# Side-chain swaps in a nanobody against an ArsR-type protein

The target was an HTH arsR-type domain-containing protein, a member of a family of helix-turn-helix proteins.

Target sequence: MSSSAAKYDVFQAIADPTRREVLRLLSDKELPISKITDHFPMSRTAVVKHLHILSEANLVSGRKSGREKIYRLHPEPLEELQQWLSYYERFWDNKLSMLKHIVENEE

Starting nanobody (VHH): DVQLVESGGGLVQPGGSLRLSCAASGILILPLRELWFRQAPGKEREFIGAITAGGGHTWYAYSEKGRFTISRDNSKNTLYLQMNSLRPEDTAVYYCAALVFDLVTMRRDVYWGQGTLVTVSS

Co-folded model of the target and the binder:
């Protein structure tokens, strides 16, 4: 059953470093699954499992093009992550102070 | 990769208004707090104000309160600085900056734009 509602939340989907790297690869352009698998020292089956998890979080989608499945990034679910992180950012005062310090004292 | 690009600068007469824009690129770079600074000729860079990227909370350097408004369009991932009642003293290069979270490295970082010149002169 194909659904626009995410089966996995965005936090679960990005918790794995491999899945974050898959997203990085797709941030520049669409890639066929063969090109994605070439970047990793794991089986194609293992990469497909990661792509499935990302797809269930609505972060990627695959389409058939000839003999290959082409994956692309959908960044919209990252907005939820951004909002969550931004809500808690105010507790990270030292970084904002560093920004002001760097600007006011840079020479 | 990641870039912050300011636009909207130019020549304006005293009493006029300008809106500056700062567009962020980089899908896996999540801005958490976005800021405006300026640097007038011969002076140190000066903080103007900041906004939370997701929450809409703003705060300003006290001296700029009332004339400048920071806003954000989350759908366009674009930061704005609305400047009203401009004076010759507002002549400066205006910079956007962002405290970000990089999803690939899982680290916080700071990015700066290249700046856009605003000249207030009759």

The site was mostly helical. It ran from a patch around target L23, L73 and L78, past the polar Q82, S86 and E89, to a largely hydrophobic stretch from W92 to V103. Numbering is sequential along each chain and follows no antibody scheme.

All structures and outcomes here were computed, and none was measured at the bench. Each mutant was compared with the template, meaning the best design up to that point.

## L32N

Binder L32, in CDR1, lay against target W92. With asparagine in its place, affinity for the target was predicted to decrease. The mutant could not be placed reliably, so any explanation is an inference, but a small polar amide is a poor substitute for leucine beside an indole ring.

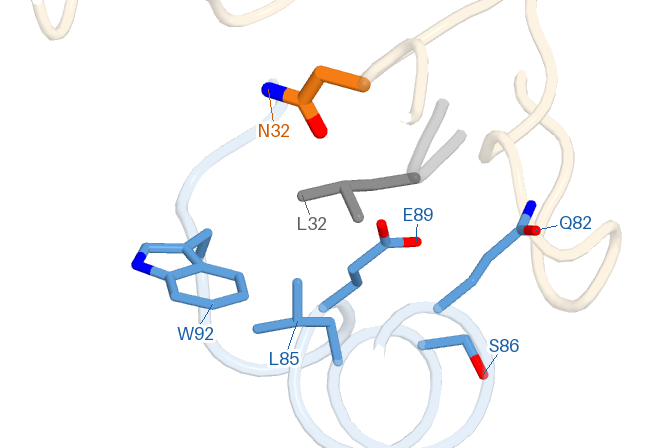
The L32N swap, with the old side chain in gray, the new one in orange, and target residues including L85, E89 and W92 in blue. These views use one predicted model apiece and draw its polar contacts as dashes; only those that persist from model to model count as bonds in the text.

## F101Y

Binder F101, in CDR3, rested on target L85. The prediction for F101Y was a probable impairment. No dependable pose emerged. Tyrosine adds only a hydroxyl, which may have been hard to accommodate against a hydrophobic surface.

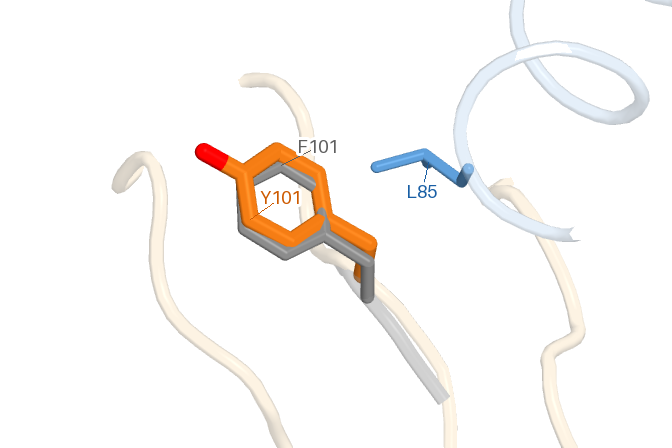
F101Y beside target L85.

## I29S/T58P

Neither binder I29 in CDR1 nor T58 in CDR2 touched the target consistently. The predicted binding verdict on I29S/T58P: worsened. The pose was uncertain, and lost contacts offered no explanation. Either swap might have disturbed the nanobody's own conformation. The starting design remained the template.

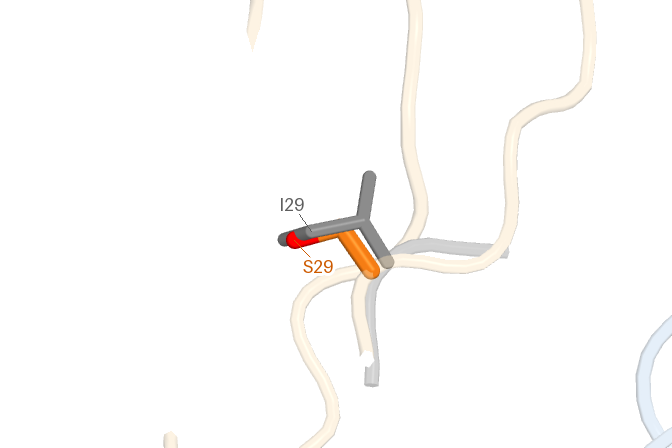
I29S, with no target residue near enough to be drawn.

## L99R

Binder L99, in CDR3, only grazed target K95. With arginine there, affinity was expected to increase, and this mutant became the template.

The new arginine formed a salt bridge with target E89, a plausible source of the gain. The pose also shifted: binder F37 moved from target V103 to target L99, binder L35 lost its contact with that leucine, and binder L103 lost its backbone hydrogen bond to target R20.

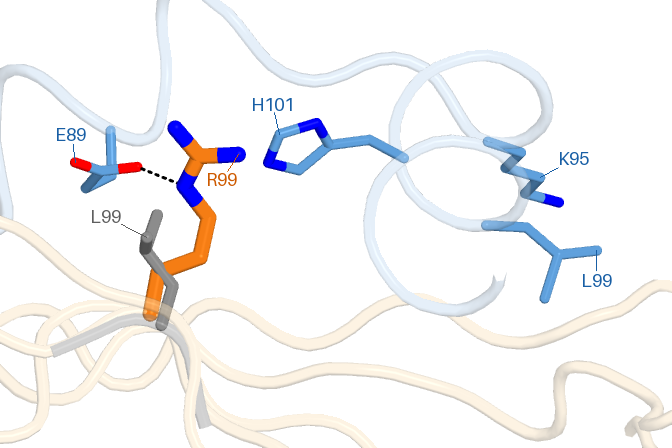
Binder swap L99R with target E89, K95, L99 and H101.

## T52L

Binder T52, in CDR2, had no steady partner on the target. T52L was modelled as a probable improvement and was carried forward. The leucine settled against target E89, and neighboring binder A53 gained a backbone hydrogen bond to target S86. Even a charged residue offers methylene groups for packing, and that contact may have helped seat CDR2 on the helix.

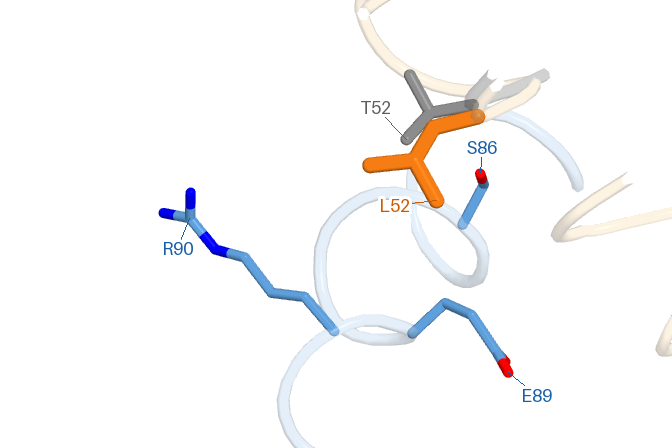
T52L with target S86, E89 and R90.

## W59N

In this template, binder W59 of CDR2 made no lasting contact with the target. The computed verdict on binding for W59N: steady. Asparagine found no partner either, which suggests that the large ring had been contributing little in this pose. The template kept its tryptophan.

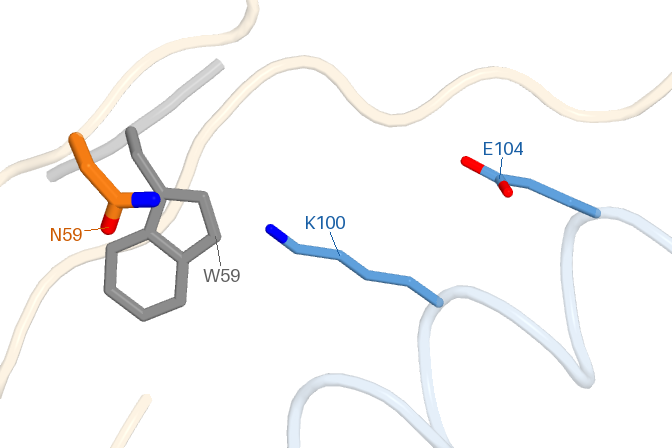
W59N with target K100 and E104.

## I27F

Binder I27, in CDR1, nestled against target S27, L73 and P75. On swapping it for phenylalanine, predicted affinity fell. The ring still reached target L73 and P75 but lost S27, and a restored backbone hydrogen bond from binder L103 to target R20 did not compensate. Branched isoleucine probably fitted this patch better than a flat ring.

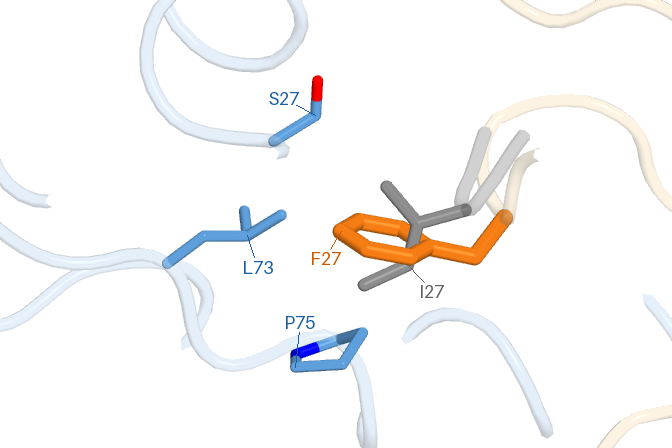
I27F with target S27, L73 and P75.

## A53H

Binder A53, in CDR2, touched target Q82 and made backbone hydrogen bonds to Q83 and S86. A53H came out of the modelling as a probable impairment.

Histidine packed against target Q82 and hydrogen-bonded to it, but the backbone bonds disappeared. Binder N77 also lost its bond to target Q82, and binder I27 its contact with target S27. A small side chain seemingly let the loop's backbone approach the helix.

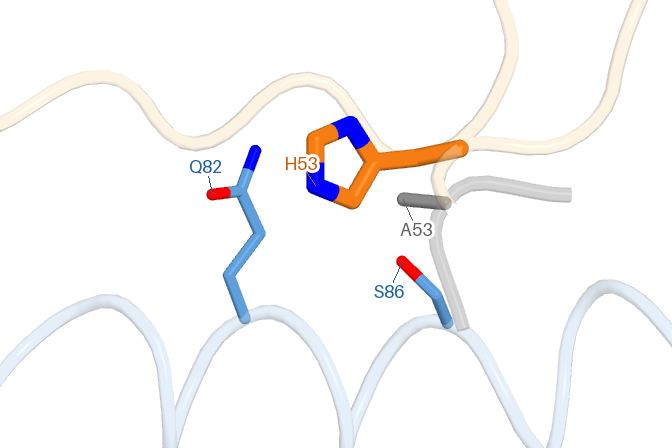
A53H with target Q82 and S86.

## R33H

Binder R33, in CDR1, only brushed target E89 and R90 in this template. The predicted verdict for R33H: binding greatly worsened.

Histidine lay against target E89, W92 and L99 in a shifted pose, and binder L35, F47 and H57 picked up contacts. However, binder L32 and A53 both lost their backbone hydrogen bonds to target S86. The added packing was apparently a poor trade for that anchoring.

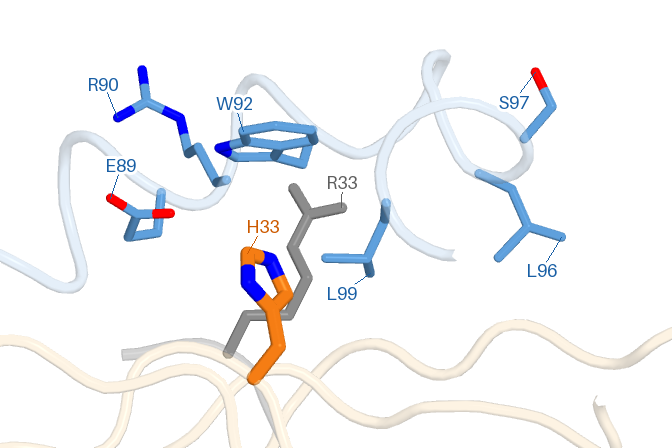
R33H among target residues including E89, R90, W92 and L99.

## R108F

Binder R108, in CDR3, made glancing contact with target L85 and E89. With phenylalanine there, affinity was predicted to rise, and the swap joined the template.

The ring only skimmed target L85, while binder F37 gained a contact with target I102. These contacts did not clearly explain the gain, though an uncharged side chain may have suited the hydrophobic surroundings.

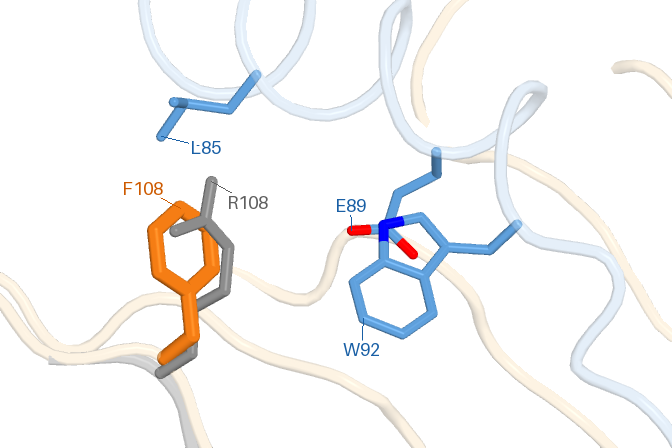
R108F with target L85, E89 and W92.

## R33S

In the updated template, binder R33 lay against target E89, forming a salt bridge with its side chain and a hydrogen bond to its backbone. R33S was predicted to be a wash, so arginine stayed. Serine hydrogen-bonded to target E89 and touched M98. A neutral hydroxyl could apparently stand in for the charge, perhaps because binder R99 could also pair with that glutamate.

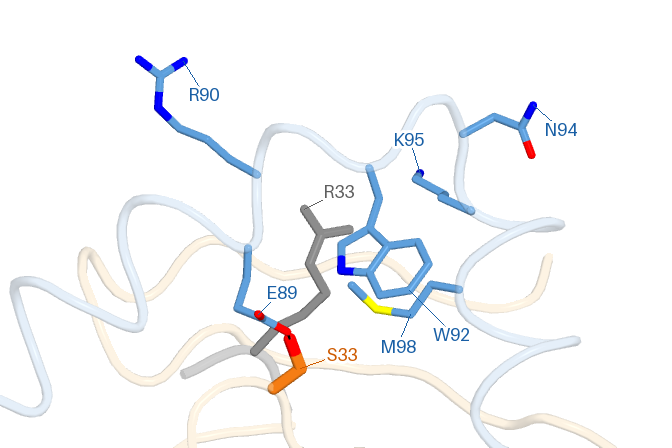
R33S among target residues including E89, W92 and M98.

## I27L/L28F

In CDR1, binder I27 contacted target S27, L73 and P75, while binder L28 contacted target L23, R24 and S27. The modelled binding verdict on I27L/L28F: much worse.

The phenylalanine kept its position's partners and added target L78, but the new leucine merely grazed target R24. The pose moved, separating binder F37 from target L99 and I102, and binder L52 from target R90. Losing the isoleucine's fit was a plausible cause, although the two swaps were not separated.

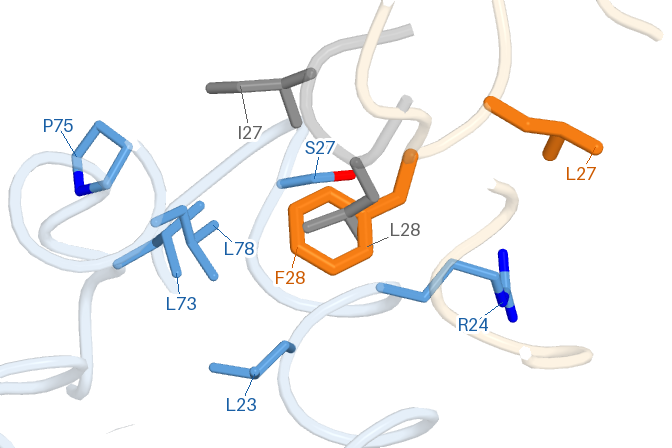
I27L/L28F with target L23, R24, S27, L73, P75 and L78.

## I27W

The template still held binder I27 against target S27, L73 and P75. With tryptophan there, affinity was expected to drop sharply. The indole scarcely reached target S27 and the pose shifted. Binder L28 lost its contact with that serine, and binder A53 its backbone bond to target Q83. The ring was probably too bulky for the patch.

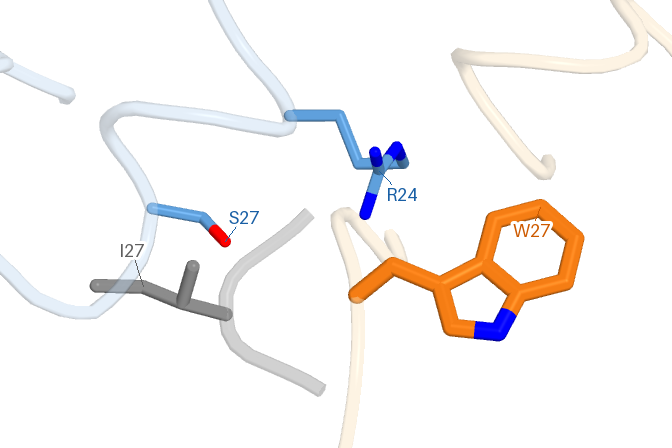
I27W with target R24 and S27, the old binder overlaid on the new pose.

## R33T/L103I

Binder R33 was salt-bridged and hydrogen-bonded to target E89, and binder L103, in CDR3, sat on target L78 and L81. The prediction for R33T/L103I was a probable improvement, and both swaps entered the template.

Threonine hydrogen-bonded to target E89 and touched L96, as suits a side chain with both a hydroxyl and a methyl group. Isoleucine met target I14 and L78, while binder V104 gained a backbone hydrogen bond to target R20. Either swap, or both, could have supplied the benefit.

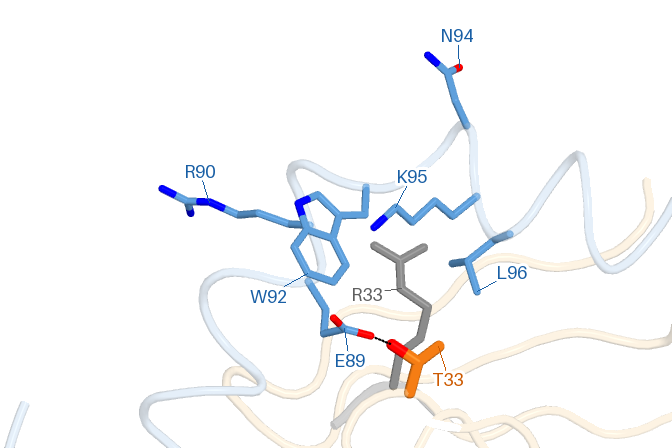
R33T among target residues including E89, W92 and L96.

## M106E/V110W

In CDR3, binder M106 leaned on target R20, and binder V110 lightly touched target L99. The computed verdict on M106E/V110W: binding greatly worsened.

The contacts did not explain this. Glutamate formed a salt bridge with target R20, tryptophan covered target L99 and I102, and binder T33, L35 and F47 gained partners. Stripping water from a charge or fitting in a large ring may have cost more than it returned, but neither swap was tested alone.

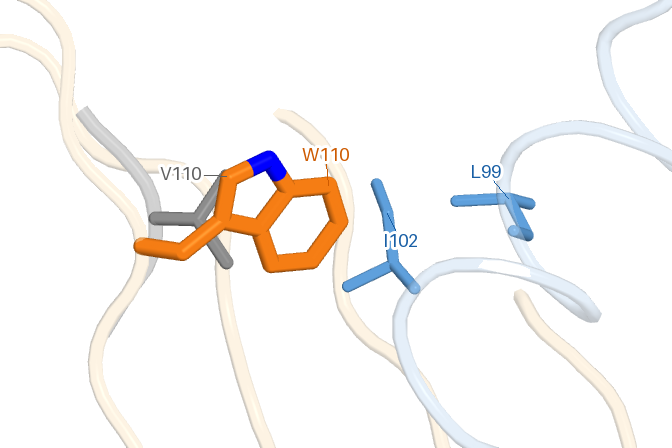
V110W with target L99 and I102.

## I27F/P31I

Binder I27 lay against target S27, L73 and P75, and binder P31, also in CDR1, made a backbone hydrogen bond to target Q82. With I27F/P31I, affinity was predicted to decrease.

The backbone bond survived, but phenylalanine retained only target S27. Binder L28 lost that serine, and binder A53 and N77 lost target Q82, although binder W59 reached target M98. The result agreed with I27F alone and left the effect of removing proline unresolved.

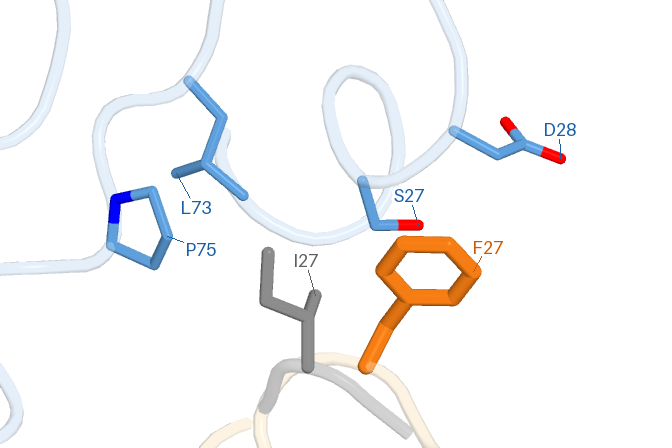
I27F with target S27, D28, L73 and P75.

## I103W

Binder I103, in CDR3, fitted against target I14 and L78. I103W was modelled as a probable severe impairment, and the template was kept. No reliable pose was obtained. A site that accepted leucine and isoleucine presumably lacked room for an indole.

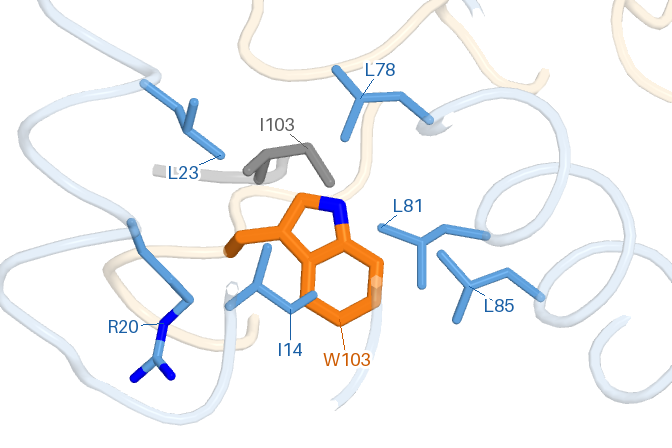
I103W among target residues including I14, L78 and L81.

## R33T/T52L/L99R/L103I/R108F

The best design overall carried these five swaps. It was predicted to bind far better than the starting nanobody, and its interface was modelled with confidence.

Final sequence: DVQLVESGGGLVQPGGSLRLSCAASGILILPLTELWFRQAPGKEREFIGAILAGGGHTWYAYSEKGRFTISRDNSKNTLYLQMNSLRPEDTAVYYCAARVFDIVTMRFDVYWGQGTLVTVSS

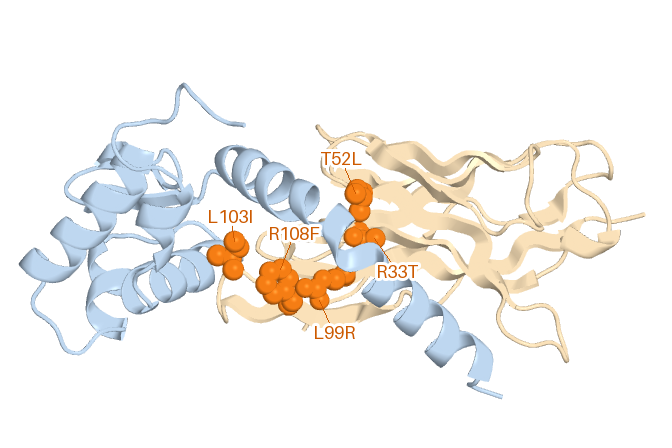
The whole final complex, with the target in pale blue, the binder in pale orange, and side chains that differ from the start as orange spheres.

## What this target wants from a binder

At one end of the site, the predictions favored medium-sized aliphatic side chains: binder I27 against target S27, L73 and P75, binder L28 against target L23, and binder I103 against target I14 and L78. Beside target L85, they preferred the binder's hydrophobic L32 and F101 to more polar replacements, and phenylalanine to arginine at binder position 108.

In the middle, they favored pairing target E89 with arginine at binder position 99 and a hydrogen-bond donor at 33, where arginine and serine were comparable and threonine appeared in the best design. They also favored leucine at binder position 52 and a small residue at 53, with the CDR1 and CDR2 backbones bonded to target Q82, Q83 and S86. At the far end, the binder's framework aromatics F37, F47 and W112 covered target K100 and V103, although they were never varied.

The predictions disfavored aromatic rings at binder position 27, tryptophan at 103, histidine at 33 or 53, and the pairs I29S/T58P, I27L/L28F and M106E/V110W. Several lower-ranked mutants gained contacts, so a new contact had to be weighed against what the rest of the interface gave up.